Stepwise mutation of a minibinder against a DUF1273 domain-containing protein

The target is a DUF1273 domain-containing protein from Eubacteriales.

Target sequence: MLCFFIGHRNATTQLMPRLESAIKKHICDYNVTDFVVGQYGAFDRMAARAVINAKKIYPGISLSILLPYHPAERKVYAPEGYDSTFYPPGMENVPHRFAISRANKYMIMHCDYLMAYAWQPGSNSKHLVEFARRHNIITTQLAKEQELLNAKA

Starting binder sequence: NNFSEEEFREFVKEAFEKAGVPDASDEEVDEVLDDVYAFKEYEGDPDEEEIREFIKEATVYYLKEIAKKNN

Backbone model:
């Protein structure tokens, strides 16, 4: 089973306990073995750290970094703790200015589970979670009830 | 730039109309609007003119993608 991550670039470290707990549940209860994470902002960095820490306890899981651009054009070495890079199929036909959007949408459509922290109105992350909902993707929302209530305003 | 989501939706609807699709569904508008918010977030604080040009380009690209899927 594969899990992808979408969340706010301004996420704070107070989210970390919820993120770690949800990752453990996906490993133990949902049989997730493969995690894919983007490379933009605080939520992606926190998700990557949480998976790297989980690998110390669950050595059978993997972490890949999502590449929106062809690796020959923009080199991204897998950072310490990552197992690989992933460049989605068909991305070479996507104009560069759409590449990040299409890579994210590819991962949302091809994951078994989405883990999200995406509650702020008018944000890219909120729009991507709405895309996931429109396509019936199984999603775990990490936002607290109070954060979600503020989004309804 | 500080356009509201409603303003962005109207710009997308206008782009669909100019491309010959005056009755774009909410789902079609949402698909293009997703691209607009990605552009805003990752392309370094674009000004109004850059956003308007992007919306036109994104709408045309979306229609090309749909045409390929229906072929």
């Amino acid at each position: 089973m594969l899990c992808f991550f979408i969340g706010h670039r301004n996420a704070t470290t107070q989210l970390m306990p919820r993120l770690e707990s949800a990752i453990k549940k996906h490993i133990c209860d949902y049989n997730v073995t493969d995690f894919v994470v983007g490379q933009y902002g605080a939520f992606d960095r926190m998700a990557a750290r949480a998976v790297i820490n989980a690998k110390k306890i669950y050595p059978g899981i993997s972490l890949s970094i999502l590449l929106p651009y062809h690796p020959a054009e923009r080199k991204v070495y897998a950072p310490e703790g990552y197992d690989s890079t992933f460049y989605p199929p068909g991305m070479e036909n996507v104009p560069h200015r759409f590449a990040i959007s299409r890579a994210n949408k590819y991962m949302i459509m091809h994951c078994d589970y989405l883990m999200a922290y995406a509650w702020q109105p008018g944000s890219n992350s909120k729009h991507l979670v709405e895309f996931a909902r429109r396509h019936n993707i199984i999603t775990t929302q990490l936002a607290k009830e109070q954060e979600l209530l503020n989004a309804k305003a | 730039n500080n356009f509201s989501e409603e303003e962005f939706r109207e710009f997308v609807k206008e782009a669909f109309e100019k491309a010959g699709v005056p009755d774009a569904s909410d789902e079609e508008v949402d698909e293009v609007l997703d691209d607009v918010y990605a552009f805003k977030e990752y392309e370094g604080d674009p000004d109004e003119e850059e956003i308007r040009e992007f919306i036109k380009e994104a709408t045309v690209y979306y229609l090309k993608e749909i045409a390929k899927k229906n072929n």

All structures and outcomes described here are computed predictions that have not been tested by experiment.

In step 1, D47T is predicted to have essentially no effect on binding. Position 47 lies in a binder loop, where neither aspartate nor threonine keeps contact with the target. The starting design remains the baseline, the best design so far, on which each new variant is built.

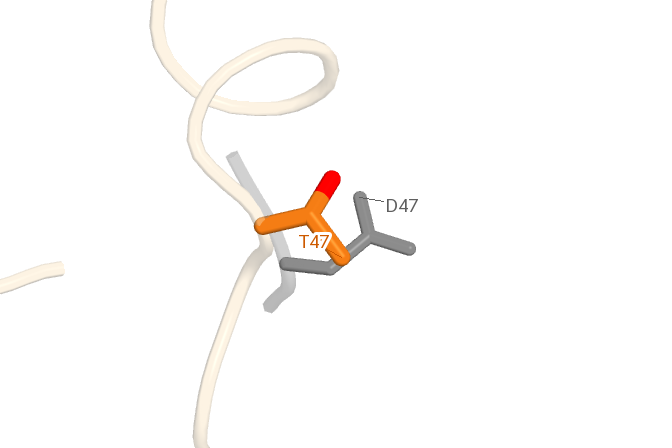
D47T, with the old side chain in gray and the new in orange; target residues, blue in other close-ups, are too distant to appear. Dashes in these pictures mark polar contacts in a single prediction; the text counts only contacts that most of the models share.

With E5R/F54Y in step 2, predicted binding suffers severely, and the binder can no longer be placed reliably on the target. In the baseline, E5 in helix 1 hydrogen-bonds to target H127, and F54 in helix 3 rests against target R97 and F98. Either the charge reversal or the added hydroxyl could be responsible, and both mutations are discarded.

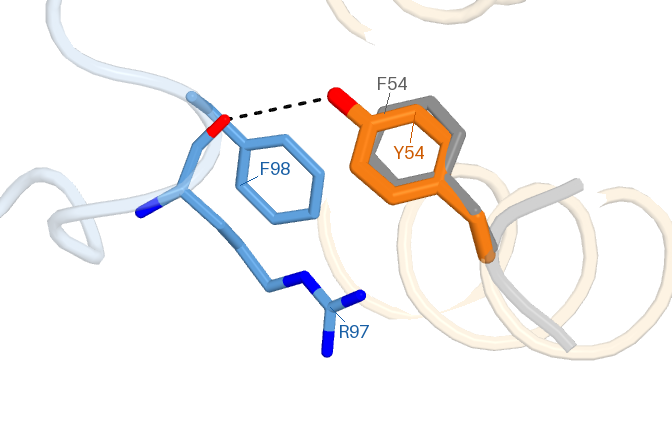
F54Y beside target R97 and F98.

Step 3 modifies helix 2 through A38Y, and predicted affinity falls. The alanine only grazes target S101 and N124. Tyrosine presses against target I100 and N124, and hydrogen bonds appear elsewhere, but binder Y42 loses its packing with target Y40 and I100, as does binder E41 with target R9. The large ring probably crowds its neighbors, and A38 stays.

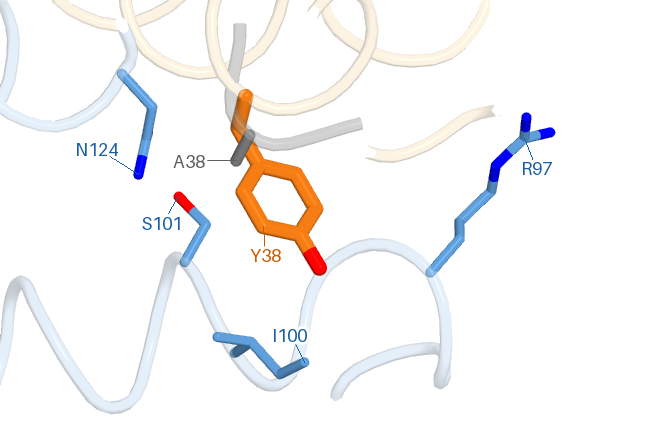
A38Y among target R97, I100, S101 and N124.

In step 4, the L33Y/E57Y/E65Q variant is predicted to perform far worse than the baseline and is dropped. It has no dependable bound structure. Beforehand, binder L33 contacts target H127, while E57 and E65 in helix 3 form salt bridges with target R97 and R102, respectively. Removing acids opposite these arginines is a plausible cause, although the added bulk at position 33 may also matter.

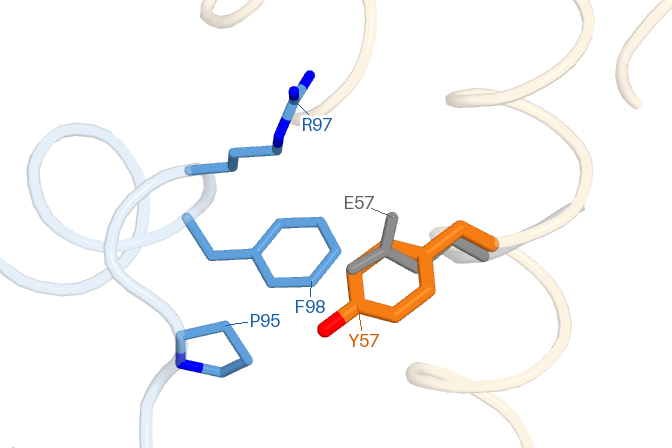
E57Y with target P95, R97 and F98.

E28D/Y42F, in step 5, improves predicted binding and becomes the baseline. Both positions are in helix 2, but 28 has no lasting target contact. F42 keeps the tyrosine's packing against target R9, Y40 and I100 while giving up its hydrogen bond to N124. Binder E41 gains a hydrogen bond to the backbone of target N124, and binder Y61 meets target R102. The hydroxyl thus appears dispensable, though neither mutation can be credited alone.

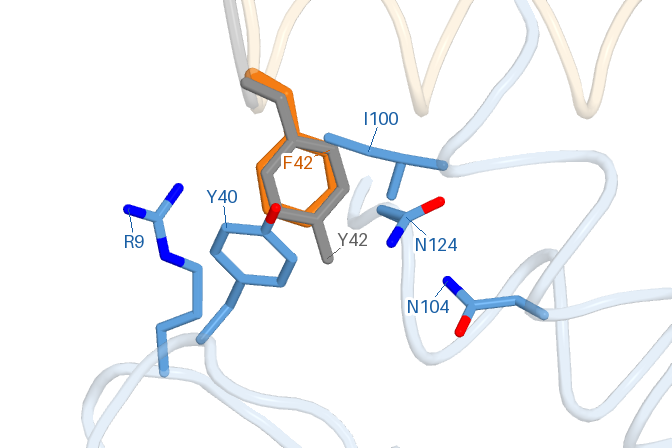
Y42F surrounded by target R9, Y40, I100, N104 and N124.

With E27F in step 6, predicted binding improves, and the mutation is carried forward. The glutamate in helix 2 scarcely reaches target H135, whereas phenylalanine lies against both R134 and H135. An aromatic ring suits the flat faces of arginine and histidine, which may explain the gain. Other contacts shift too: target K105 trades its salt bridge with binder E31 for one with D35, and target H127 loses packing with binder L33 and a hydrogen bond with D34.

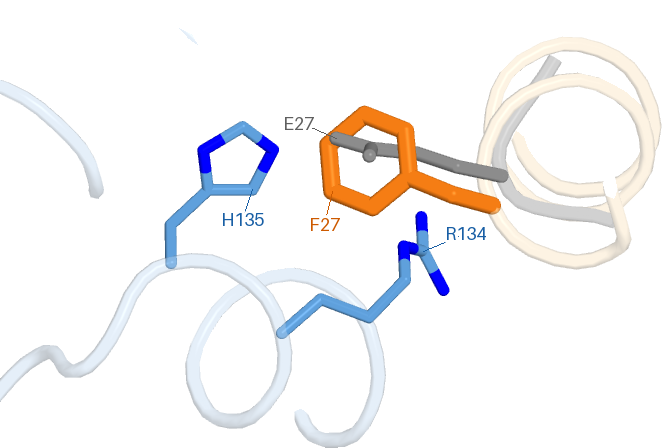
E27F next to target R134 and H135.

Step 7 alters the binder through A38R/E41L/E57M, and its computed affinity falls sharply, leaving the binding mode unresolved. The mutations put a long cation where A38 fits against target S101, on a surface already rich in positive charge. They also remove the carboxylates that pair binder E41 with target R9 and binder E57 with target R97. Crowding and poorer charge matching are both plausible, and the variant is rejected.

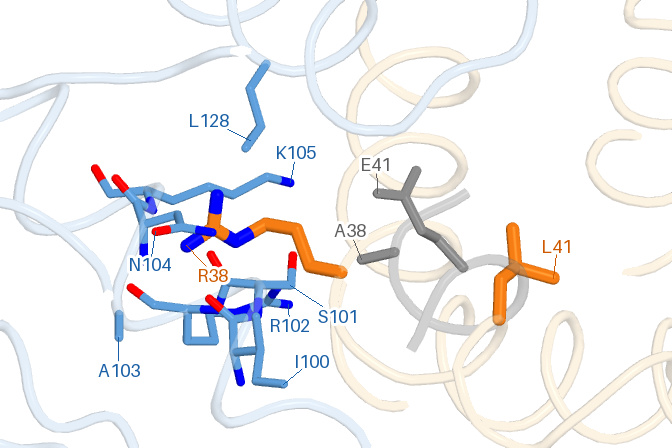
E41L and A38R, overlaid on the earlier design's pose, with target I100, S101, R102, N104, K105 and L128.

In step 8, the K18E variant is predicted to perform on par with the baseline and is not kept. Neither residue at this helix 1 position engages the target. Binder E5 now sits near the like-charged target E130, with no evident net cost.

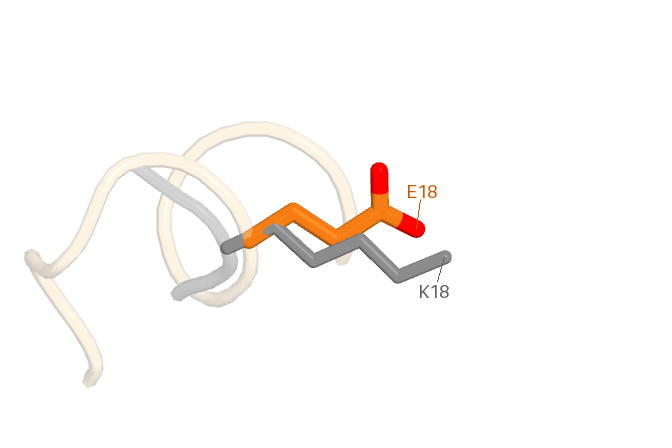
K18E, with no target residue near enough to draw.

D30S, in step 9, leaves predicted binding about the same, so the baseline stands. Serine in helix 2 lies against target R134 just as aspartate does, suggesting that this contact does not need a charge. Binder L33 regains target H127, while binder A38 loses its packing with target S101.

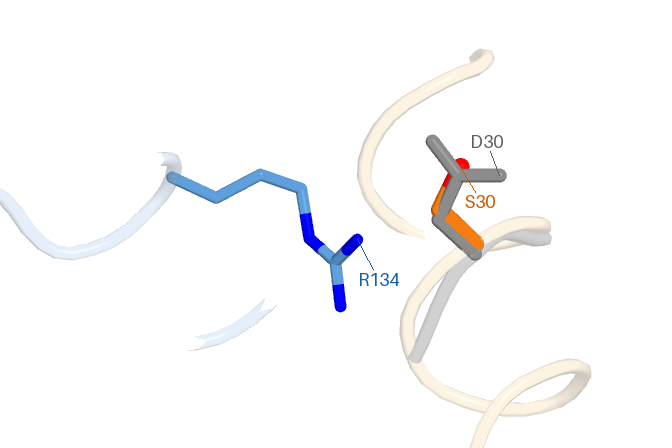
D30S beside target R134.

With L33V in step 10, predicted binding suffers, and leucine is retained. Both side chains only brush target H127 from helix 2, so the direct contact does not explain the result. Despite some gains around H127, binder D35, A38 and F42 lose packing with target F98, S101 and N124, respectively. Valine, a poorer helix former, may subtly change how the helix sits.

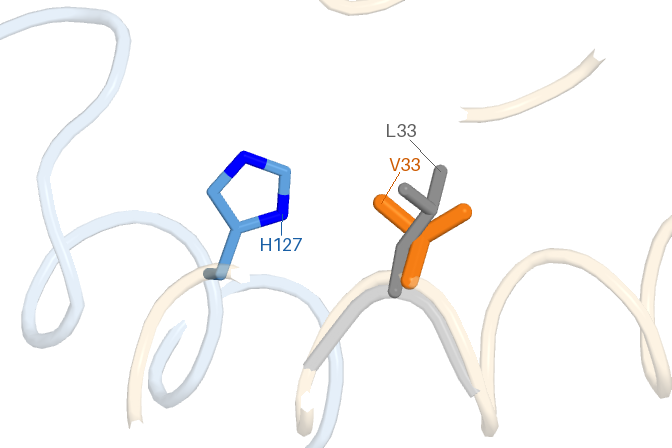
L33V near target H127.

Step 11 changes helix 2 through E41D/F42Y, and modelled affinity falls. The shorter D41 keeps a salt bridge with target R9 but loses the backbone-mediated hydrogen bonds with R9 and N124. Y42 hydrogen-bonds to target N104 and N124, yet neither new residue packs against R9. The added polar contacts apparently do not make up for these losses, and the pair is set aside.

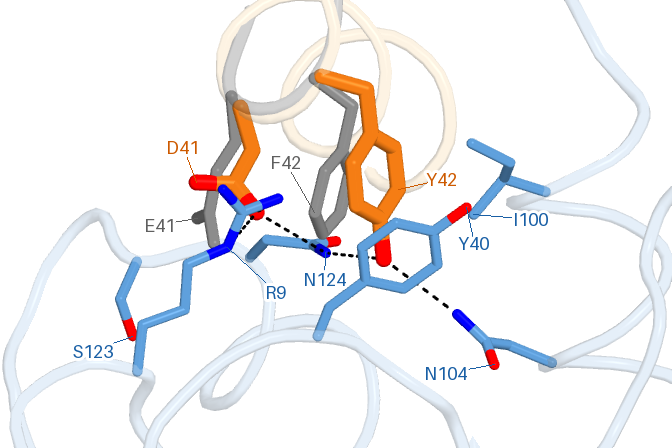
F42Y and E41D with target R9, Y40, I100, N104, S123 and N124.

In step 12, the N1S/D30S/D47T variant is predicted to perform better than the baseline and replaces it. Loop positions 1 and 47 make no persistent target contact, and S30 still touches target R134. The shifts at binder L33 and A38 repeat those of step 9, so the contacts offer no clear explanation. D30S and D47T are each neutral on earlier baselines, but the gain could come from N1S or from the combination.

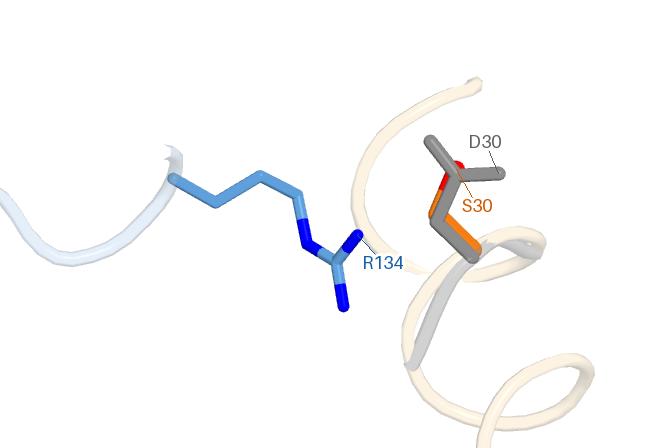
D30S and the neighboring target residue R134.

S25T/Y61L, in step 13, has no appreciable effect on predicted binding and is not adopted. Loop position 25 stays clear of the target. In helix 3, leucine preserves the tyrosine's contacts with target P95 and F98 but loses R102, suggesting that an aliphatic side chain can cover this nonpolar patch adequately.

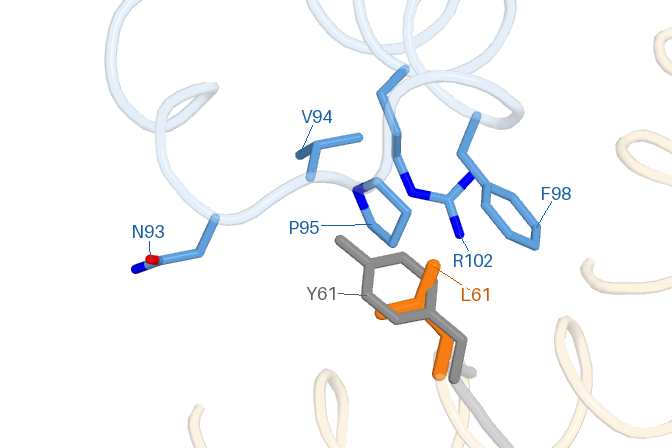
Y61L with target N93, V94, P95, F98 and R102.

With E31M/E41A in step 14, predicted binding suffers, and both helix 2 glutamates stay. Methionine still lies against target F131 and H135 but loses the salt bridge to R134 and the hydrogen bond to H135. Alanine keeps its backbone hydrogen bond to target R9 but loses the packing there and the bond to the backbone of N124. Binder D35 also loses its salt bridge with target K105. The missing polar contacts are a likely cause, though each mutation's share is unknown.

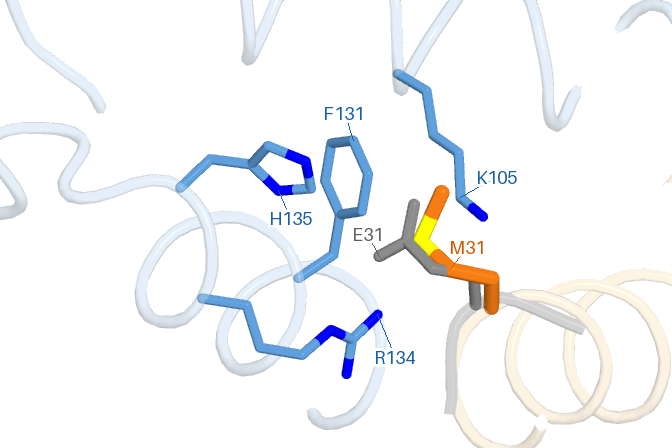
E31M among target K105, F131, R134 and H135.

Step 15 modifies helix 2 through F27T/L33R/E41L, and expected affinity falls steeply, with no trustworthy bound arrangement. The mutations remove the ring that covers target R134 and H135, place a positive charge by target H127, and take away the carboxylate beside target R9 and N124. E41L also features in step 7, which makes it a suspect without isolating it. The baseline is unchanged.

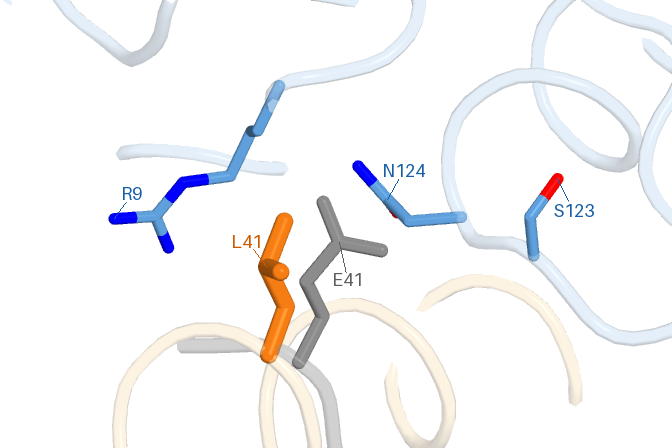
E41L beside target R9, S123 and N124.

In step 16, the V60A variant is predicted to perform about as well as the baseline and is not kept. Although position 60 neighbors interface residues in helix 3, neither valine nor alanine holds a contact with the target.

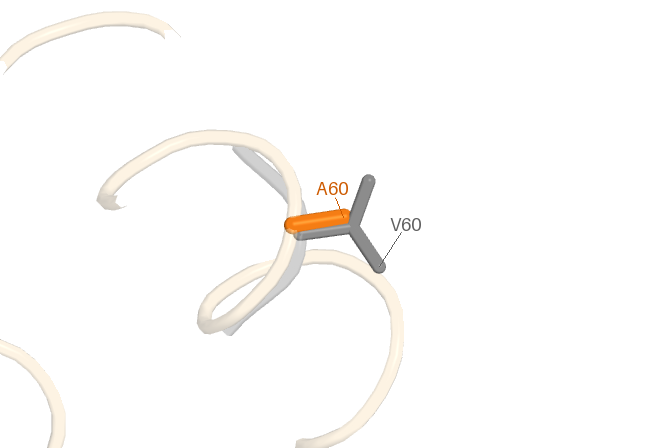
V60A, with no target residue within drawing range.

F11M, in step 17, is predicted to make little difference to binding, and F11 stays. Neither side chain at this helix 1 position interacts steadily with the target, and the swap preserves hydrophobic character.

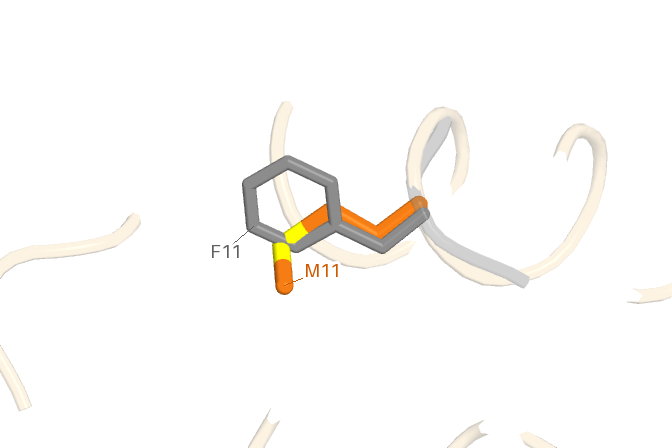
F11M, too far from the target for any of its residues to appear.

With E17K/L33V/F42H in step 18, predicted binding is largely unaffected, and the baseline stands. Position 17 in helix 1 is outside the interface, and V33 draws back from target H127. H42 keeps target I100 and hydrogen-bonds to R9, in place of packing against R9 and Y40. Binder D34 loses target K105 but gains a hydrogen bond to H127. Since L33V alone is unfavorable in step 10, its companions or the newer baseline may offset it.

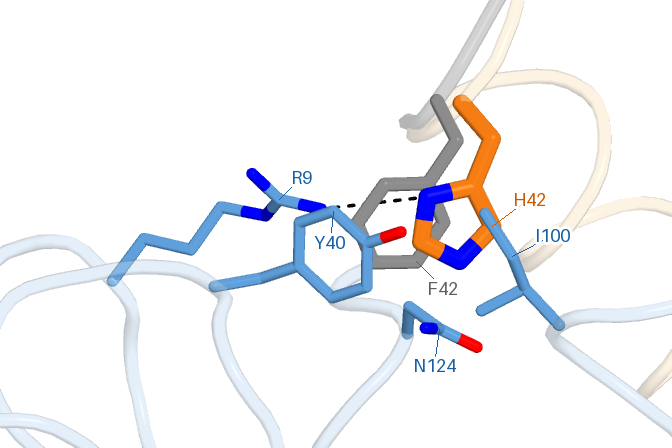
F42H with target R9, Y40, I100 and N124.

The best design overall is that of step 12. It carries N1S/E27F/E28D/D30S/Y42F/D47T, has a confidently modelled interface, and is predicted to bind far better than the starting design.

Final binder sequence: SNFSEEEFREFVKEAFEKAGVPDASDFDVSEVLDDVYAFKEFEGDPTEEEIREFIKEATVYYLKEIAKKNN

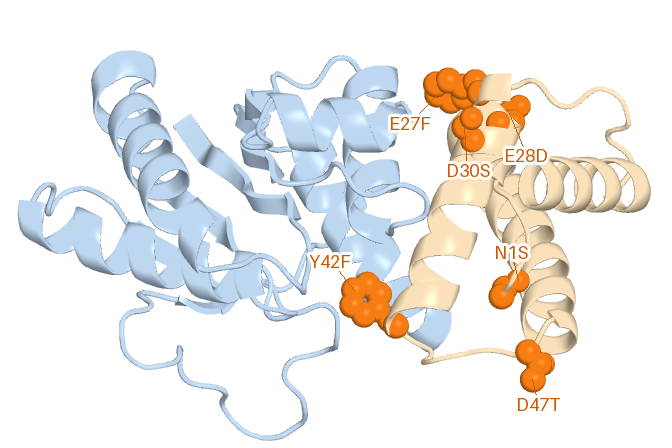
The final complex, with the target in pale blue, the binder in pale orange and the side chains that differ from the start as orange spheres.

The predictions favor a binder that meets this target's basic surface with acidic side chains on helices 2 and 3. Binder E31, D34 and D35 pair with the target's R134, K105 and R102 cluster, while binder E57 and E65 pair with target R97 and R102. Glutamate is also preferred at binder position 41, beside target R9 and N124.

Aromatic and nonpolar packing complements these charges. Binder F27 against target R134 and H135 is the only improvement isolated by a single mutation. Phenylalanine is favored at binder position 42, against target R9, Y40 and I100, with histidine tolerated in one combination. Binder L33 and Y37 cover target H127, and binder F54, A58 and Y61 surround target F98, with leucine apparently acceptable at 61.

The predictions disfavor bulk at binder position 38 and valine alone at 33. Every variant that replaces binder E5, E31, E41, E57 or E65 also fares worse, although always alongside other mutations, so the evidence supports keeping these interface glutamates as a group more firmly than it supports any one of them.